Client: What is the target, and where does the binder sit?

Consultant: It is a C-type lysozyme inhibitor domain-containing protein from Crenobacter, possibly just one domain of it. The site combines strands and loops of the folded body with a leucine-rich helix near the N-terminus. All structures and binding effects here come from computation, not measurement.

Client: Here is the target: MKRLSAPLAALLVALAAPAFADETSAPVAEQGATPFTVHYRCAGERTLTVRYPAYADAGREPIELSWRGQRYRLTLVKSGSGARYANRQLIWWSKGDDGFLTTRGGRMIARDCRARP

And the starting minibinder, 88 residues long: GPARRRFTAASVDPASGRYPLVLAEDGDRAAIFLVDERRRTRERLARSSDARAARRRYRAILRALRRHGITVRDMELPALIQRYLRID

Here is the predicted structure of the unmutated complex.
């Protein structure tokens, strides 16, 4: 596969910039290159925290999920309409800013999880 | 109600790879990204505090690409990449 041509990239930047009152991003070879943490609020006002790897490492590096004071490492199993991360005990299903945590047999552990700012 | 990100995506130049051009919206905020799924990179082309204007501009970009002879097709954005399209 060949890289996106420089004229096309320049056209896309030019087309994006004039329409916004806010800033146009400077060209960057890689963005989202660092791991980051998402804090979720789930049903029952419970909290769940997930550390996601950098995009370059997605699918190769596990996530780190914290629930009720315990930490779990879960690996990407499948991507499609949703992203699933699993180990021998647990499955974290992530879709957009929502998610839920189950056992491998499907029993709900944390439901209606929503990312906090 | 709670903010929820919305994603609209179109494939640009899909002959040998995937280059999703993505409009991400979070309430009144929006951003436009160009994604290279094979290299696992994303580039934020623009950010706006006016999501309606961003939608109009996104559509205008797609029209301009088509006028330049670039194949553009609507696509569903894989859930994995959505996590990495942060507006902030």
């Amino acid at each position: 596969m060949k890289r996106l041509s420089a004229p096309l990239a320049a056209l896309l930047v030019a087309l994006a910039a004039p329409a916004f009152a806010d800033e146009t991003s400077a060209p960057v070879a890689e963005q989202g290159a660092t791991p980051f943490t998402v804090h979720y609020r789930c049903a029952g006002e419970r909290t769940l925290t997930v550390r996601y790897p950098a995009y370059a490492d997605a699918g190769r590096e596990p996530i780190e999920l914290s629930w009720r004071g315990q930490r779990y490492r879960l690996t990407l199993v499948k991507s499609g309409s949703g992203a699933r991360y699993a180990n021998r005990q647990l499955i974290w299903w992530s879709k957009g800013d929502d998610g839920f945590l189950t056992t491998r047999g499907g029993r709900m552990i944390a439901r209606d999880c929503r990312a906090r700012p | 109600g709670p903010a929820r990100r919305r994603f609209t995506a179109a494939s640009v130049d899909p002959a040998s790879g995937r280059y999703p051009l993505v409009l991400a919206e979070d309430g009144d905020r929006a951003a436009i990204f160009l994604v290279d799924e094979r290299r696992r990179t994303r580039e934020r082309l623009a950010r706006s505090s006016d999501a309606r204007a961003a939608r109009r501009r996104y559509r205008a970009i797609l029209r301009a690409l088509r006028r330049h002879g670039i194949t553009v097709r609507d696509m569903e954005l894989p859930a994995l990449i959505q996590r990495y399209l942060r507006i902030d």

Taking the best design so far as the parent sequence, what does L45Y+L65M do?

Consultant: Binder Leu45, in strand 4, and Leu65, in helix 1, both rest against target Leu12, and Leu45 also meets target Ala16. The variant is expected to be a far weaker binder and is set aside. It has no reliable placement; perhaps the new shapes fit this nonpolar surface poorly.

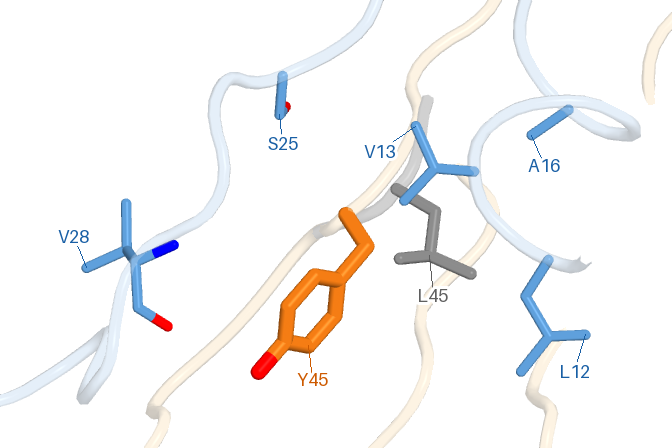
L45Y is overlaid on the parent's pose, old side chain gray and new orange, with target residues including Leu12 and Ala16 in blue. In every panel, a dashed line is a polar contact in that particular model; the text goes by what most predictions agree on, which may be fewer bonds.

Client: What about I61K+R83K?

Consultant: Binder Ile61, in helix 1, touches target Leu15 and Ala16. Arg83, in binder helix 2, lies against target Phe36 and Tyr52 and hydrogen-bonds to Tyr40, Ser94 and the Gly96 backbone. A stronger binder is expected, and this becomes the parent sequence. In a shifted pose, Lys61 contacts target Leu15 and Phe20 and bonds to the Leu15 backbone, while Lys83 keeps Tyr52 and Ser94. Lysine's nonpolar stem and polar tip may suit such mixed surroundings, but neither substitution can be credited alone.

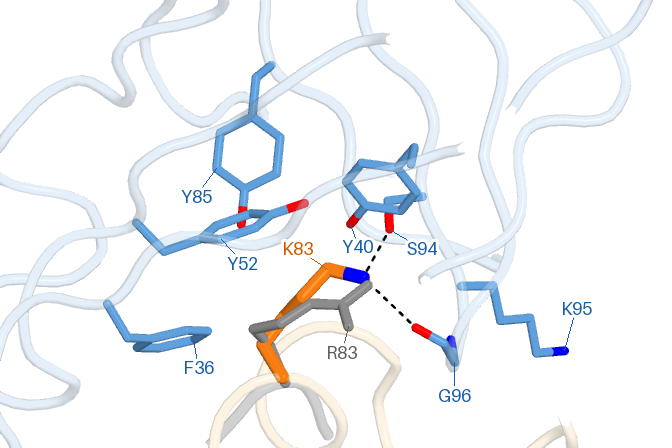
R83K is shown with target Phe36, Tyr52 and Ser94.

Client: And V12L+A79Q?

Consultant: Val12, in binder strand 1, meets target Leu11, and Ala79, in helix 2, nestles against target Gly82, Ala83 and Lys95. This pair is expected to give a weaker binder and is dropped. The pose moves, and binder Leu12 only grazes target Leu4. Gln79 keeps Lys95 and bonds to the target Gly96 backbone, while binder Gln82 loses its bond there. Glutamine may be too large for alanine's close fit.

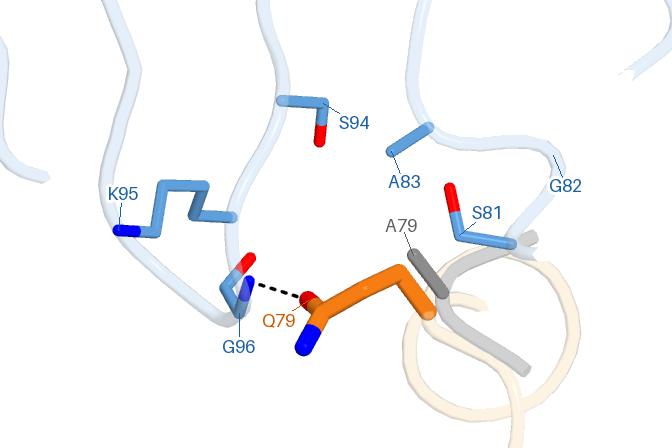
A79Q is shown with target Gly82, Ala83, Lys95 and Gly96.

Client: How does R40F+K61F fare?

Consultant: Arg40, in binder strand 4, contacts target Tyr55 and Ala56 and bonds to the Ala58 backbone, as binder Lys61 does to that of target Leu15. The variant is expected to be a much weaker binder, so the parent sequence stays. No dependable pose emerges. Phenylalanine's side chain can donate neither hydrogen bond, which may contribute.

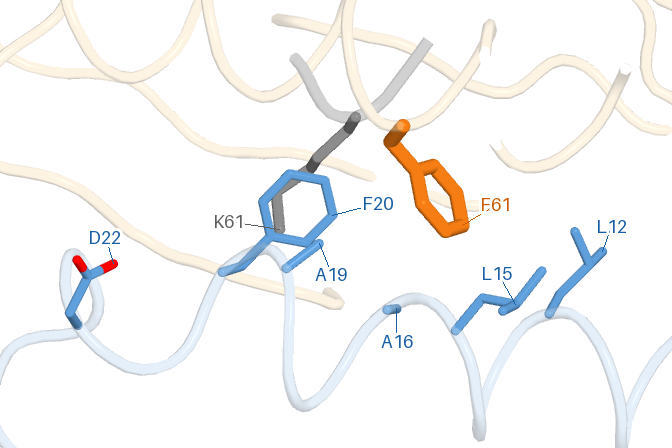
K61F appears with target Leu15 and Phe20.

Client: What about K61L alone?

Consultant: It replaces the lysine beside target Leu15 and Phe20. Binding is expected to be about as strong, and Lys61 is retained. The pose shifts, Leu61 contacts target Leu12 and Leu15, and binder Leu21 and Leu65 also reach target Leu12. Added nonpolar contact plausibly offsets the lost hydrogen bond.

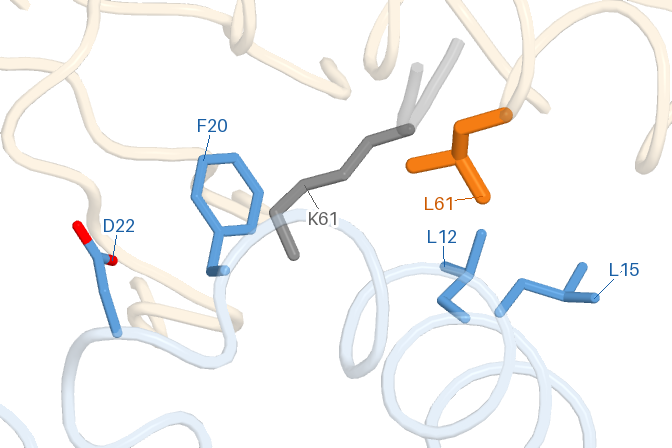
K61L appears with target Leu12, Leu15 and Phe20.

Client: And E43V?

Consultant: Glu43, in binder strand 4, touches target Ala29 and Glu30 and bonds to the latter's backbone. A comparable binder is expected, leaving the parent sequence unchanged. Val43 lies against target Val28 and Ala29, apparently an even trade of polar for nonpolar contact.

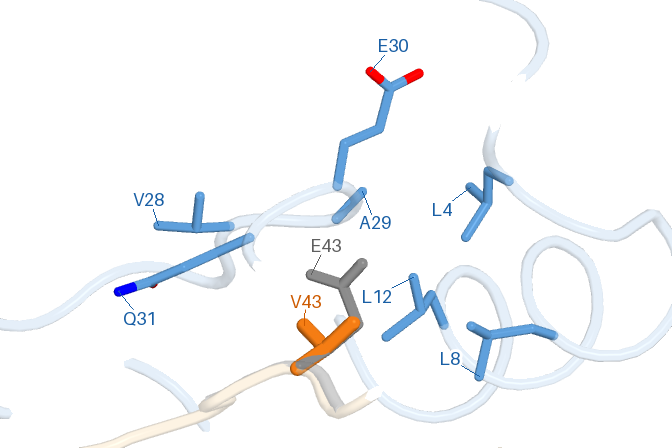
E43V is drawn with target Val28, Ala29 and Glu30.

Client: What does R42H do?

Consultant: Arg42, on the same binder strand, only brushes target Glu30 and Gln31. The variant is expected to be neither a stronger nor a weaker binder and is not kept. His42 makes similarly marginal contact, with target Glu30 and Tyr55, and gains and losses elsewhere seem to cancel.

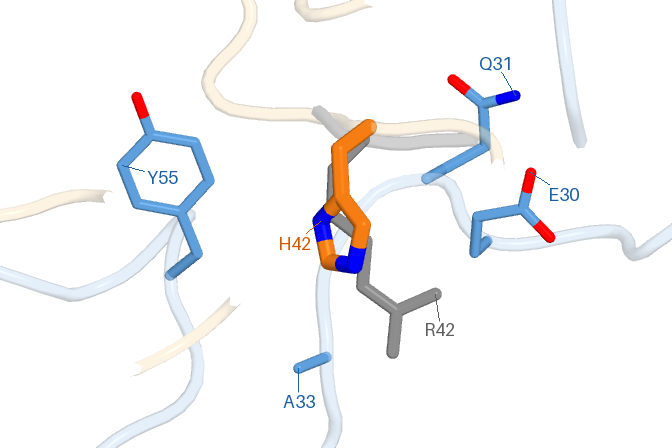
R42H is drawn with target Glu30, Gln31 and Tyr55.

Client: How about A3L+L34G?

Consultant: Ala3, in a binder loop, hardly reaches target Asp97, whereas Leu34, in strand 3, contacts target Leu8, Leu11 and Leu12. The expectation is a weaker binder, so neither substitution is kept. Neither new residue holds a lasting contact. The likely cost is the leucine's cover of the target helix, though glycine may also loosen the strand.

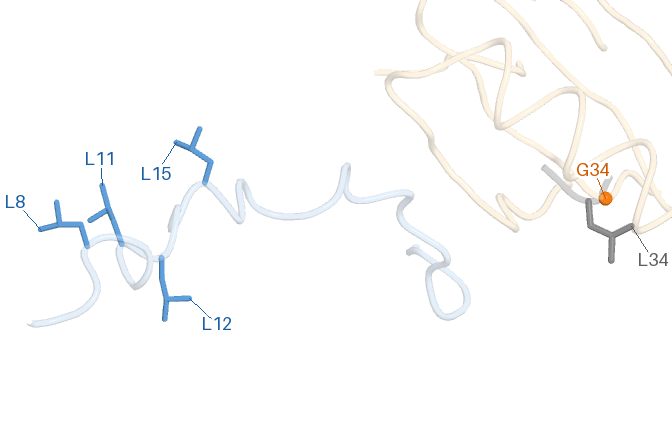
L34G is shown with target Leu8, Leu11 and Leu12.

Client: And D36L+L45R?

Consultant: Asp36, in binder strand 3, skims target Ser5, and binder Leu45 now rests on target Leu15. This is expected to be a far weaker binder and is discarded. Without a trustworthy pose the cause is uncertain, but a charge against the target's leucines could be costly.

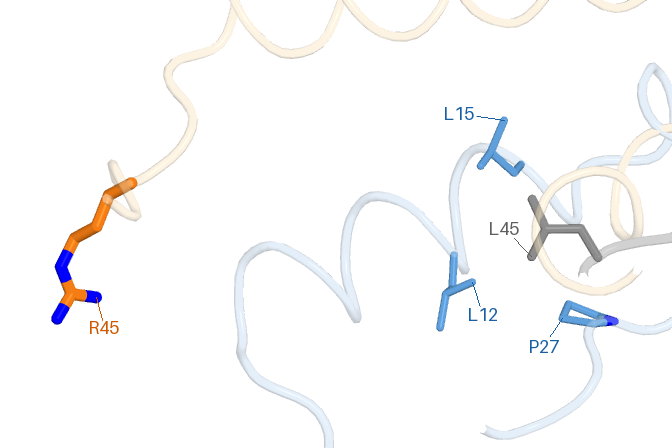
L45R is overlaid on the parent's pose with target Leu12, Leu15 and Pro27.

Client: What happens with R5K+R57K?

Consultant: Arg5, in a binder loop, makes a salt bridge and a backbone hydrogen bond with target Asp97. Arg57, in helix 1, touches target Asp22. A weaker binder is expected, and both arginines stay. Lys5 keeps the salt bridge without the backbone bond, and Lys57 has no stable partner. Preserving charge seems insufficient, perhaps because arginine's reach matters.

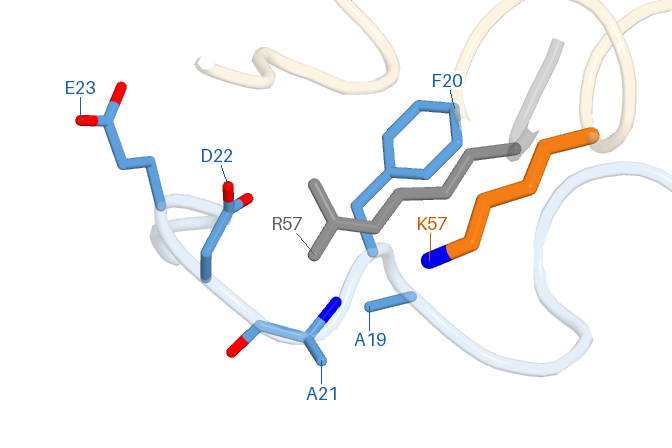
R57K appears with target Phe20, Asp22 and Glu23.

Client: And with S49R+Y84F?

Consultant: Binder loop residue Ser49 grazes target Glu23. Tyr84, in helix 2, sits among target Phe36, Ala54, Tyr55 and Ala58 and bonds to the Pro53 backbone. The variant is expected to be a weaker binder and is left behind. Arg49 finds no steady partner, while Phe84 keeps the ring contacts but lacks the hydroxyl for that bond, a plausible cause.

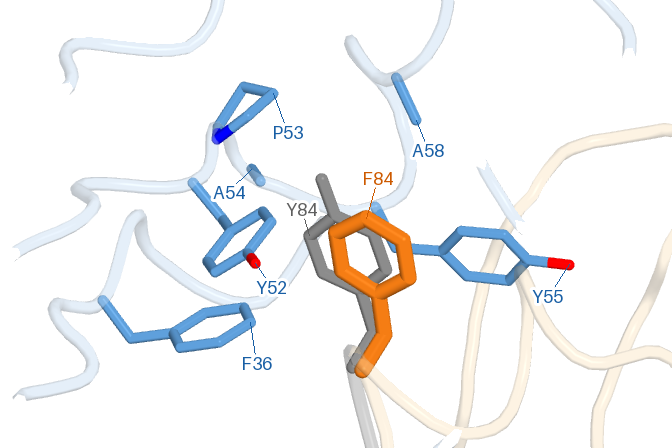
Y84F appears with target Phe36, Pro53 and Tyr55.

Client: What about E43R+K83H?

Consultant: Binder Glu43 lies along target Ala29 and Glu30, while Lys83 touches target Tyr52 and bonds to Ser94. Together the substitutions are expected to make a far stronger binder, the new parent sequence. Arg43 contacts target Leu12, His83 keeps both of lysine's partners, and binder Arg57 gains a salt bridge with target Asp22. A compact ring may fit better, and removing a negative charge near target Glu30 may help, but the contacts do not explain so large a gain.

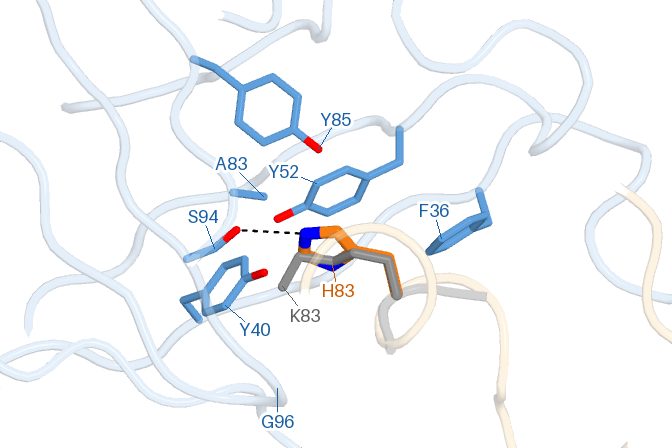
K83H is drawn with target Tyr40, Tyr52 and Ser94.

Client: How does R42I fare?

Consultant: Binder Arg42 now touches target Gln31 and bonds to its backbone. The variant is expected to be a stronger binder and becomes the parent sequence. Ile42 forms a backbone-to-backbone hydrogen bond with Gln31 and contacts both it and target Tyr55. Binder Phe33 also gains Gln31, and binder Ile81 gains Tyr55. Beta-branched isoleucine favors strands, so it may steady this pairing while offering nonpolar contact that histidine, in an earlier parent, scarcely made.

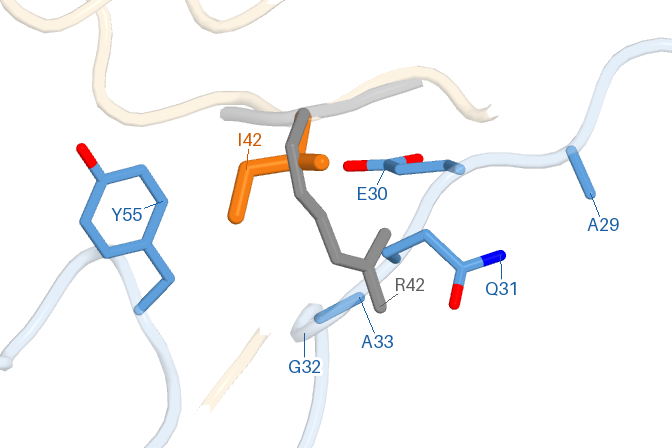
R42I is drawn with target Gln31 and Tyr55.

Client: And V35D+R43V?

Consultant: Val35, in binder strand 3, touches target Tyr55, and binder Arg43 now meets target Val28. A much weaker binder is expected, so the parent sequence holds. There is no credible pose to inspect. Valine at binder position 43 is tolerated in place of glutamate, so suspicion falls on burying aspartate beside Tyr55, although losing Arg43 may matter too.

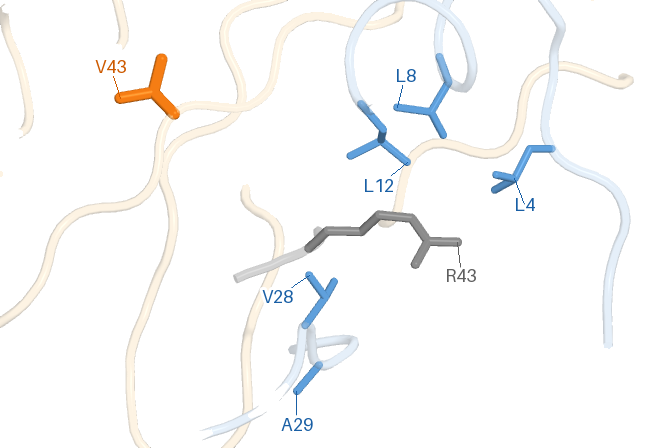
R43V is overlaid on the parent's pose with target Leu12, Val28 and Ala29.

Client: What does D36N+Y84F do?

Consultant: Binder Asp36 is at the fringe of target Tyr55, and Tyr84 retains its ring contacts and its bond to target Pro53. This is expected to be a weaker binder and is not adopted. Asn36 remains peripheral, while Phe84 loses Pro53. Both variants containing Y84F thus point to the hydroxyl, though neither isolates it.

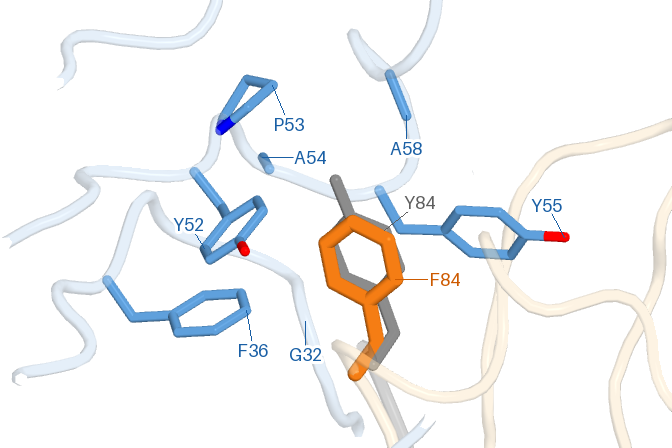
Y84F is shown with target Pro53, Ala54, Tyr55 and Ala58.

Client: How about H83R?

Consultant: Binder His83 leans on target Tyr52 and bonds to Ser94. With arginine, the design is expected to be a far weaker binder, so histidine stays. Arg83 keeps Tyr52 but bonds to the target Gly96 backbone instead. Binder Arg4, Ala79 and Gln82 lose packing against target Arg114, Lys95 and Gly96, respectively. This single substitution isolates a preference for histidine over arginine, whose length may unsettle the surrounding fit.

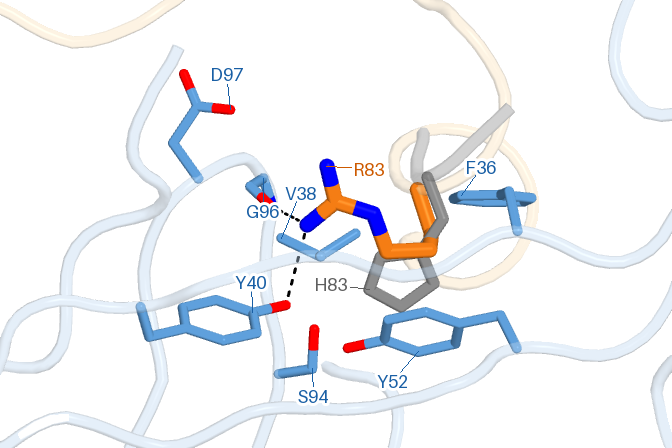
H83R is shown with target Tyr52, Ser94 and Gly96.

Client: Which design is best overall?

Consultant: The one carrying R42I+E43R+I61K+R83H relative to the start. It is expected to be a far stronger binder than the starting design, and its interface is predicted with confidence. Its sequence is: GPARRRFTAASVDPASGRYPLVLAEDGDRAAIFLVDERRRTIRRLARSSDARAARRRYRAKLRALRRHGITVRDMELPALIQHYLRID

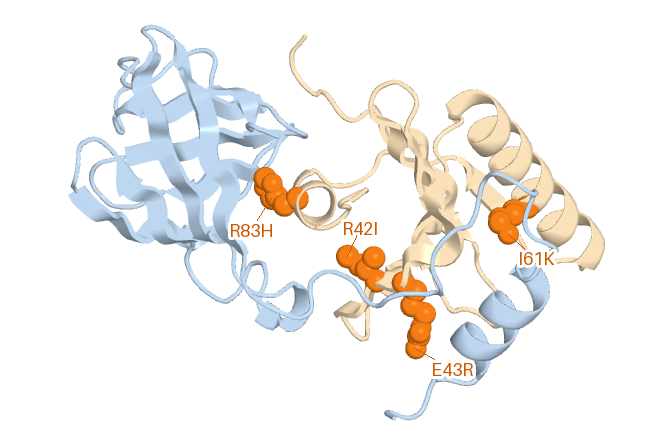
The whole final complex has the target in pale blue and the binder in pale orange, with side chains that differ from the start as orange spheres.

Client: So what does this target want from a binder?

Consultant: In binder helix 2, the predictions favor histidine at 83 against target Tyr52 and Ser94. In strand 4, they favor isoleucine at 42, pairing with target Gln31 and covering Tyr55. Paired substitutions suggest, less firmly, keeping binder Tyr84 for its bond to target Pro53, a small residue at 79, nonpolar residues at 34, 35 and 45, and arginines at 5, 40 and 57. Binder position 61 accepts lysine or leucine, and arginine at 43 belongs to the best design without being tested alone.

The predictions most clearly disfavor arginine at binder position 83. They also caution against charges facing the target's leucine-rich helix or Tyr55, glycine at binder position 34, and phenylalanine where a side chain donates a hydrogen bond to the target backbone.